Q: The target is a TlpA family protein disulfide reductase from Pseudomonadota: MNWTTKPLRALLVTALLSLPAMAVAPQGPAPGFRLETLDGKSVALEDLKGQVVMINFWASWCGPCRQEMPLLDKLYAKYKPMGFTLLGVNVEPDPKLATGFLEKTPVTFPILLDKDSSVSKLYQVAGMPSTVIVDRKGNLRWVHKGYKPGDENAYLDQIRALIREQ

The starting design is a 70-residue minibinder: MTEEEVEYIERQIRAVVEAVRRAGKENEASYEYGFNSLVDFLQEDLPGLSREEIRRRYAEGIREDKRRRQ

A model of the two together, with the target as the first chain:
Amino acid sequence: MNWTTKPLRALLVTALLSLPAMAVAPQGPAPGFRLETLDGKSVALEDLKGQVVMINFWASWCGPCRQEMPLLDKLYAKYKPMGFTLLGVNVEPDPKLATGFLEKTPVTFPILLDKDSSVSKLYQVAGMPSTVIVDRKGNLRWVHKGYKPGDENAYLDQIRALIREQ
Amino acid sequence: MTEEEVEYIERQIRAVVEAVRRAGKENEASYEYGFNSLVDFLQEDLPGLSREEIRRRYAEGIREDKRRRQ
């Protein structure tokens, strides 16, 4: 006559549902990197301290990536003057794939080439697109996986909140 | 205006002036674009803050930034 044991079994099943908690948690220093840009320059994340940095991991085969790119470009244009930068990190080994994609979907933010996927692996990118936001002090503050219409409102809220911080 | 609000405004001004400098185009058009973005952003948080007050502080922020680099 011990009815309390059945709720404990249900709690164990609930604990198994927390497996997604293995994803990148938004805390601590963002992993450092340096990548070449599509236009032949070099960007290091460390050099962007003082700015809010959005990092968008994308691939040329990614439909939702193409869908969000014009919206990301609008966010970039609007907030760049406020100390905001957006880095479009292409995870593919051949830069011509990025060039081909961008001919149809041009953007004004820097495109970085993660040709060996080492940076996307460092950030534990599991699907495309993946978006992270780094604060002015270089700390990882927000992670968003995938894209569906309307998600850019959450991007906006995070960007604005972090711009207000020191 | 409180001291905290003044500090917030001055932080945002420094961020905008630095963004213009990082772009490598310290010209009148770039500073004016930065100013208009700053007005929009600050007035959302501080609706009673006038464009004229923001411009006065922005101009001083630009001068201060140039002095720090000498």
């Amino acid at each position: 006559m011990n009815w309390t044991t059945k709720p404990l079994r249900a709690l164990l099943v609930t604990a198994l549902l927390s497996l997604p908690a293995m994803a990148v948690a938004p805390q601590g220093p963002a992993p450092g990197f340096r990548l070449e840009t599509l236009d032949g320059k070099s960007v290091a994340l460390e050099d962007l301290k003082g700015q809010v940095v959005m990092i968008n991991f994308w691939a040329s085969w990614c439909g939702p990536c193409r869908q969000e790119m014009p919206l990301l470009d609008k966010l970039y244009a609007k907030y760049k003057p406020m100390g905001f930068t957006l880095l479009g990190v292409n995870v593919e080994p051949d830069p011509k794939l990025a060039t081909g994609f961008l001919e149809k979907t041009p953007v004004t933010f820097p495109i970085l080439l993660d040709k060996d996927s080492s940076v996307s692996k460092l950030y534990q990118v599991a699907g495309m697109p993946s978006t992270v936001i780094v604060d002015r002090k270089g700390n990882l503050r927000w992670v968003h996986k995938g894209y569906k219409p309307g998600d850019e409102n959450a991007y906006l809220d995070q960007i604005r909140a972090l711009i207000r911080e020191q | 205006m409180t001291e905290e609000e003044v500090e917030y405004i001055e932080r945002q001004i420094r961020a905008v002036v630095e963004a213009v400098r990082r772009a490598g185009k310290e010209n009148e058009a770039s500073y004016e674009y930065g100013f208009n973005s700053l007005v929009d952003f600050l007035q959302e948080d501080l609706p009673g803050l006038s464009r004229e007050e923001i411009r006065r502080r922005y101009a001083e922020g630009i001068r201060e930034d140039k002095r720090r680099r000498q």

Where does it sit?

A: Two binder helices cover a site that includes the target's loop residues Pro81 and Met82 and helical residues Arg160, Ile163 and Arg164. All structures and outcomes here are computed predictions, untested by experiment. Each round makes one edit to the incumbent, the best binder so far, and the edit carries forward only if the variant outperforms it.

Q: What does Ala19 to Tyr do, in the first helix?

A: It underperforms in silico. Alanine only grazes target Lys80, Pro81 and Gly83, and with tyrosine the binder cannot be placed reliably. The ring probably needs more room than this loop leaves.

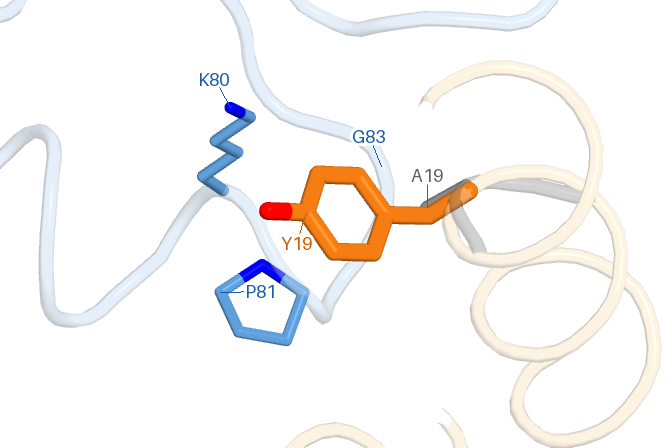
Ala19 to Tyr is overlaid on the incumbent's pose, with the old side chain gray, the new one orange, and target Lys80, Pro81 and Gly83 blue. These views use one predicted model apiece and draw its polar contacts as dashes; the discussion ignores those that don't recur across predictions.

Q: And Ala15 to Gln, one turn back?

A: Predicted binding is essentially unchanged, so alanine stays. It lightly brushes target Met82 and Arg136, whereas glutamine lies against Arg136 and hydrogen-bonds to it. Meanwhile, binder Arg22 loses its hydrogen bond to the backbone of target Asp47, which may offset the gain.

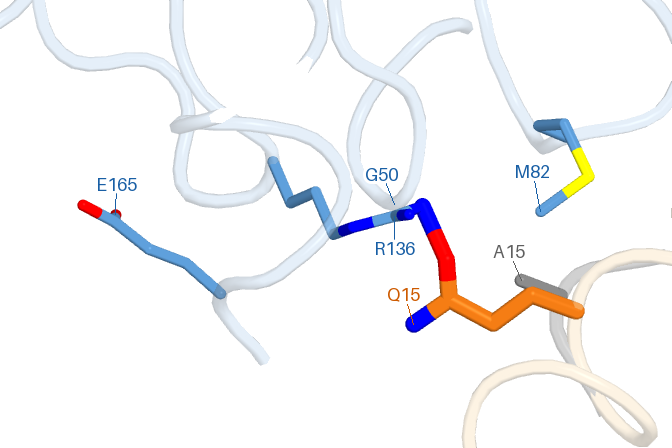
Ala15 to Gln is shown with target Gly50, Met82, Arg136 and Glu165.

Q: How about Leu38 to Phe, in the second helix?

A: The calculation strongly disfavors it. Leucine just reaches target Met82, while phenylalanine yields no dependable complex. Both are hydrophobic, so the ring's size or rigidity is the likely problem.

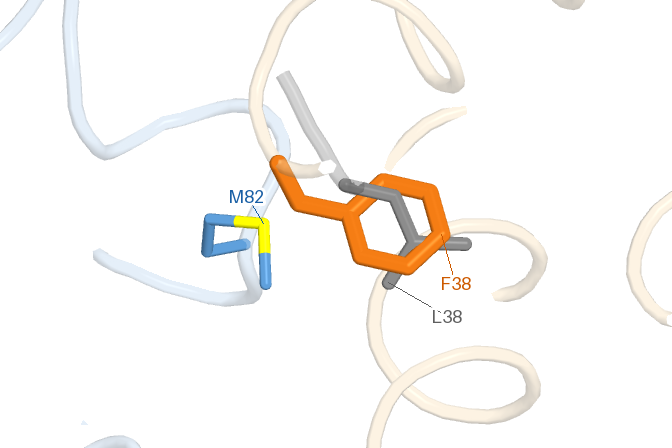
Leu38 to Phe is overlaid on the incumbent's pose beside target Met82.

Q: What comes of Gln12 to Met, in the first helix?

A: Predicted binding is improved, and Met12 joins the incumbent. Glutamine hydrogen-bonds to the backbone of target Ile163; methionine instead nestles against Ile163 and Arg164. A flexible nonpolar chain plausibly suits both isoleucine and the carbon stretch of arginine.

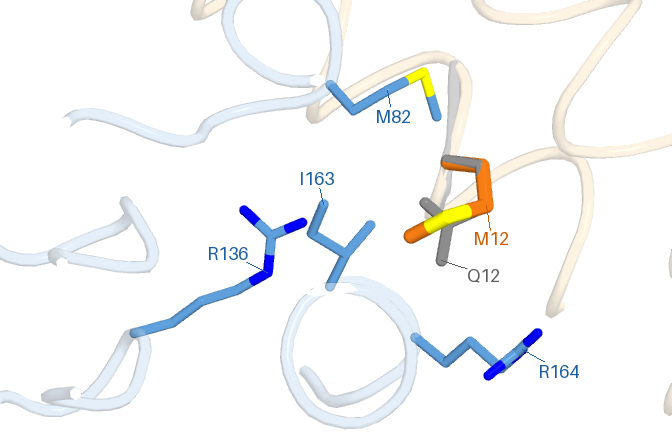
Gln12 to Met appears with target Met82, Arg136, Ile163 and Arg164, the old binder overlaid on the new pose.

Q: And Glu18 to Ala, on the same helix?

A: It performs about equally in silico and is not kept. Neither residue makes lasting contact with the target. Binder Arg22 loses its hydrogen bond to the backbone of target Asp47, apparently at little cost.

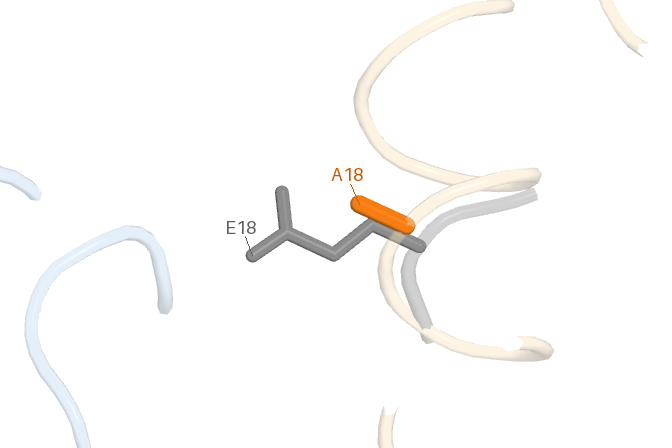
Glu18 to Ala is shown with no target residue close enough to draw.

Q: What happens with Asp45 to Phe, in the second helix?

A: Predicted binding is sharply reduced. Aspartate forms a salt bridge with target Arg164, and the variant has no trustworthy placement. Losing the negative charge beside an arginine could explain this, as could the added bulk.

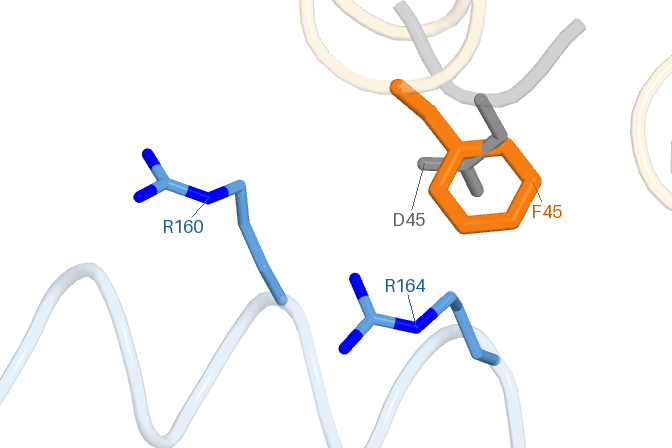
Asp45 to Phe is shown beside target Arg160 and Arg164.

Q: How does Ile13 to Ala fare, in the first helix?

A: It outperforms the incumbent in silico, so Ala13 carries forward with Met12. Neither side chain consistently touches the target, so contacts do not explain the gain. Alanine's greater tendency to form helices is one possibility.

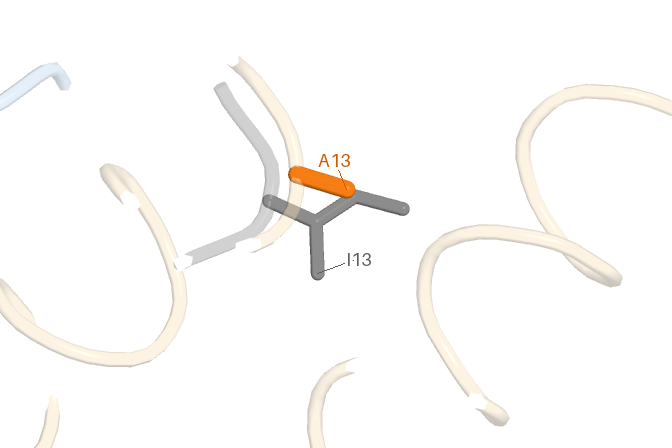
Ile13 to Ala appears with no target residue in drawing range.

Q: What about Met12 to Tyr, next door?

A: This edit is heavily disfavored by the calculation. In this incumbent, methionine rests on target Ile163; with tyrosine, the binding arrangement becomes uncertain. A rigid ring may not fit where a flexible chain can bend into place.

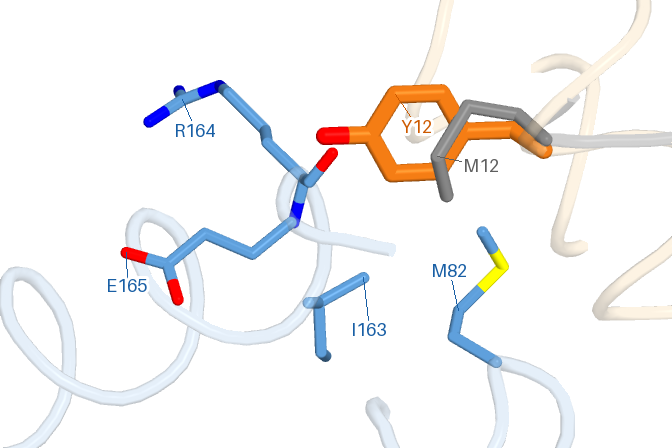
Met12 to Tyr is overlaid on the incumbent's pose near target Met82, Ile163, Arg164 and Glu165.

Q: And Gly34 to Tyr, in the second helix?

A: It underperforms by a wide margin in silico. Glycine skims target Pro81, and no convincing complex emerges with tyrosine. Having no side chain here probably lets the helix approach the loop closely.

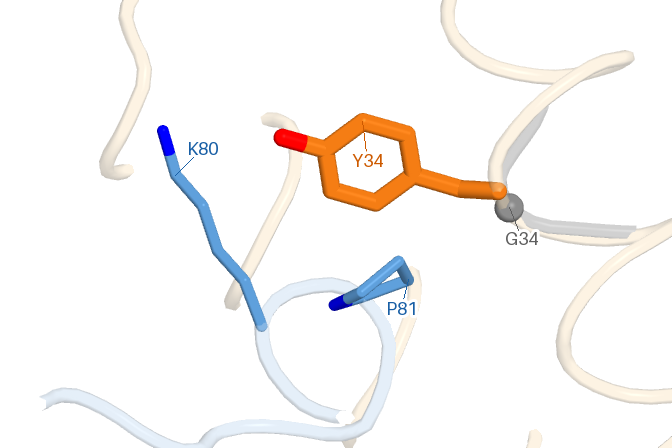
Gly34 to Tyr is shown with target Lys80 and Pro81.

Q: What does the round with Arg11 to Leu show, in the first helix?

A: Predicted binding is reduced. Arginine leans on target Gln166 and hydrogen-bonds to the backbone of target Arg164. Leucine keeps the Gln166 contact, but its side chain cannot donate a hydrogen bond, which likely accounts for the drop.

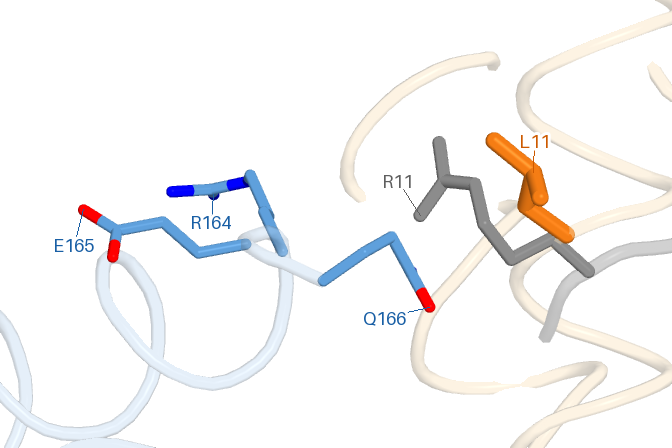
Arg11 to Leu appears beside target Arg164, Glu165 and Gln166.

Q: How about Ser37 to Ile, in the second helix?

A: The calculation disfavors it strongly. Serine sits against target Pro81, while isoleucine leaves the binder's position unresolved. Although proline can welcome nonpolar neighbors, a larger, branched one may crowd it here.

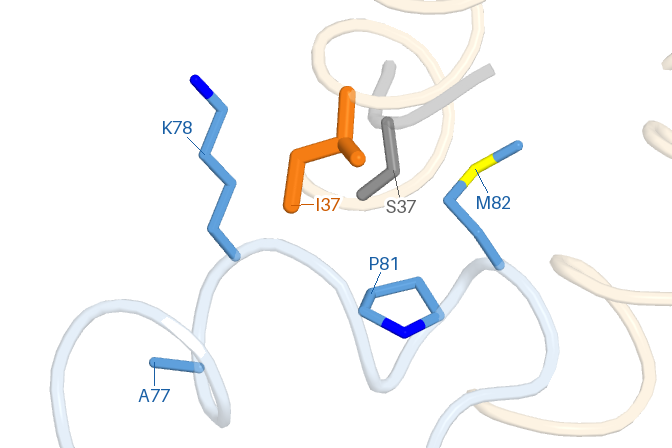
Ser37 to Ile is shown with target Ala77, Lys78, Pro81 and Met82.

Q: And Phe41 to Tyr, a turn further along?

A: Predicted binding is greatly reduced. Phenylalanine lies among target Tyr79, Met82, Arg160, Ile163 and Arg164, and the tyrosine variant finds no reliable fit. The only addition is a hydroxyl, which suggests this pocket lacks either the space or a hydrogen-bond partner for it.

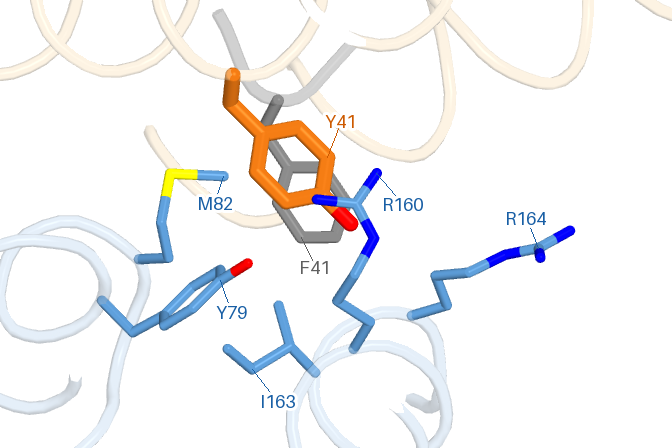
Phe41 to Tyr appears among target Tyr79, Met82, Arg160, Ile163 and Arg164.

Q: What does Val16 to Trp do, in the first helix?

A: The variant underperforms in silico. Valine contacts target Met82, whereas tryptophan meets Lys80 and Pro81, and the binder shifts. Binder Tyr8, Met12 and Leu38 gain contact with target Met82, but Tyr8 leaves target Arg164, Met12 leaves target Ile163, and binder Arg11 loses its hydrogen bond to the Arg164 backbone. The large ring seems to lever the binder away from that target helix.

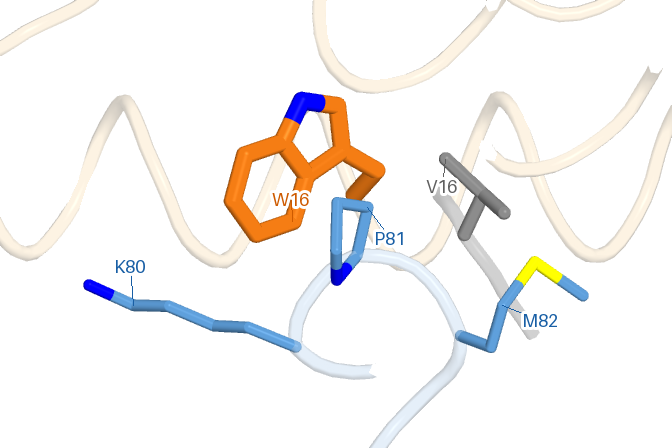
Val16 to Trp is shown with target Lys80, Pro81 and Met82.

Q: And Val16 to Ala?

A: The calculation favors it, and the incumbent now carries Met12, Ala13 and Ala16. Alanine only brushes target Pro81 and Met82, but binder Met12 and Leu38 now settle against Met82. Together with the tryptophan result, this suggests that a small residue here lets others close around the target's methionine while keeping their existing contacts.

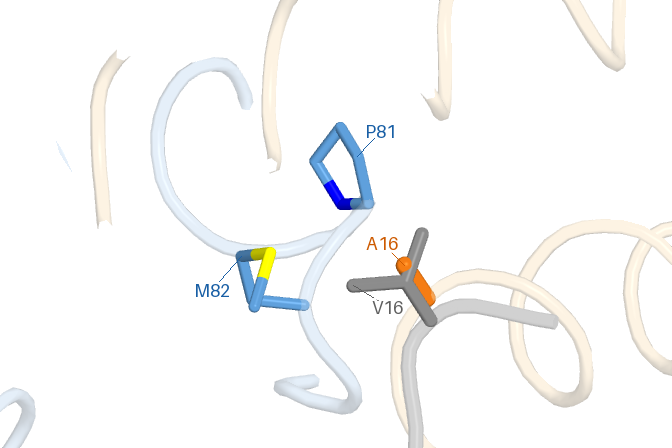
Val16 to Ala appears beside target Pro81 and Met82.

Q: How does Glu18 to Ala fare on this incumbent?

A: Predicted binding is again about unchanged, so glutamate stays. Neither side chain engages the target steadily. This time binder Arg22 loses its hydrogen bond to the backbone of target Lys49, with no clear penalty.

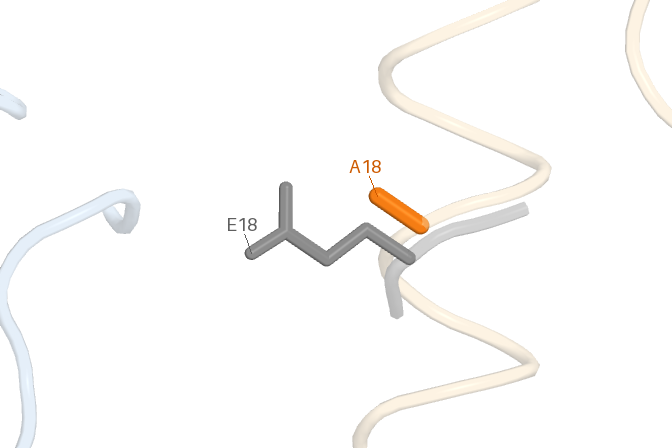
Glu18 to Ala is shown without target residues, none being near enough to draw.

Q: What about Leu38 to Gln, in the second helix?

A: In silico, it underperforms severely. Leucine now presses against target Met82, and with glutamine the complex is poorly defined. Since phenylalanine is also disfavored, the position appears to need both nonpolar character and something like leucine's shape.

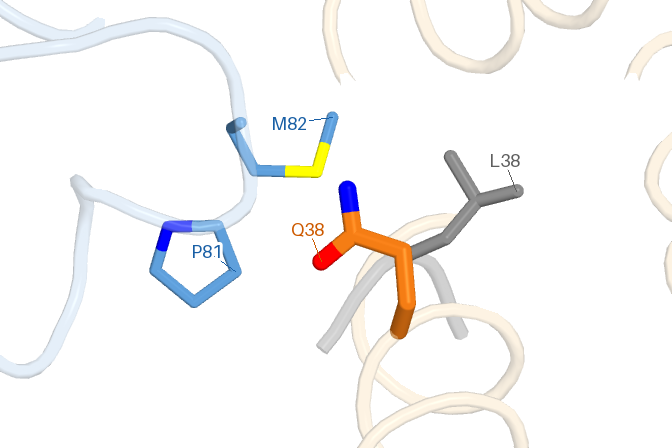
Leu38 to Gln is overlaid on the incumbent's pose near target Pro81 and Met82.

Q: And Met12 to Gln, restoring the starting residue?

A: Predicted binding is reduced, so methionine stays. It contacts target Met82, Ile163 and Arg164; glutamine keeps Met82 and hydrogen-bonds to the Ile163 backbone, but gives up the other packing. Target Arg160 also loses a backbone hydrogen bond with binder Phe41 and packing with binder Glu44. As in the earlier round, nonpolar contact here seems worth more than glutamine's hydrogen bond.

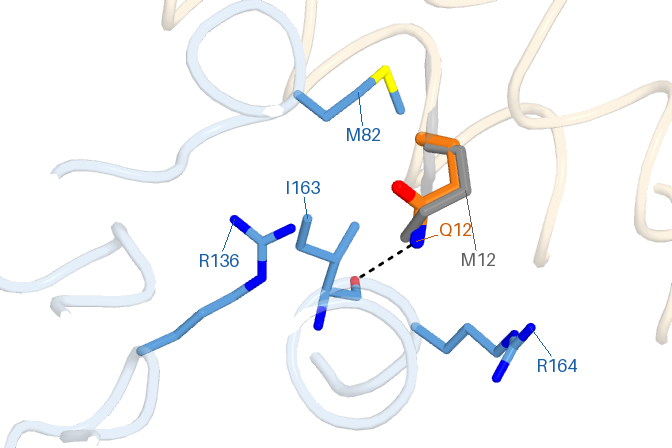
Met12 to Gln is shown with target Met82, Arg136, Ile163 and Arg164.

Q: Which design ranks best overall?

A: The one combining Gln12 to Met, Ile13 to Ala and Val16 to Ala. It far outperforms the start in silico, and its interface is predicted with confidence. Its sequence is: MTEEEVEYIERMARAAVEAVRRAGKENEASYEYGFNSLVDFLQEDLPGLSREEIRRRYAEGIREDKRRRQ

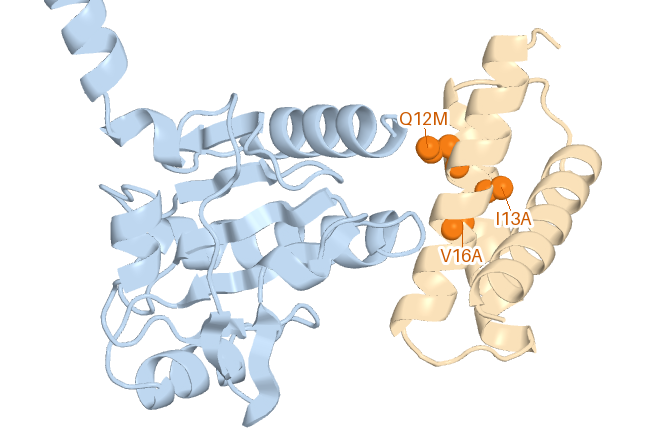
The whole final complex shows the target in pale blue and the binder in pale orange, with the side chains that differ from the start as orange spheres.

Q: What does this target want from a binder?

A: The predictions favor a closely fitted nonpolar center. Binder Phe41 fills the pocket between the target's Tyr79 and Met82 and its Arg160 to Arg164 stretch. Binder Leu38 and a flexible Met12 also meet target Met82, with Met12 reaching Ile163 and Arg164. Near target Pro81, they favor small binder residues, namely Ala16, Ala19, Gly34 and Ser37, while binder Tyr33 also rests on that proline. Alanine is preferred to isoleucine at binder position 13, though contacts do not say why.

Around the center, the favored design offers polar partners. Binder Glu44 forms salt bridges with target Lys78 and Arg160, and binder Asp45 with target Arg160 and Arg164. Binder Arg11 and Arg22 hydrogen-bond to the target's backbone, and binder Tyr8 lies against target Arg164.

The predictions argue against added bulk facing the target's Pro81 loop, aromatic rings at binder positions 12 and 38, polar groups at 12, 38 and 41, and hydrophobic replacements for binder Arg11 or Asp45.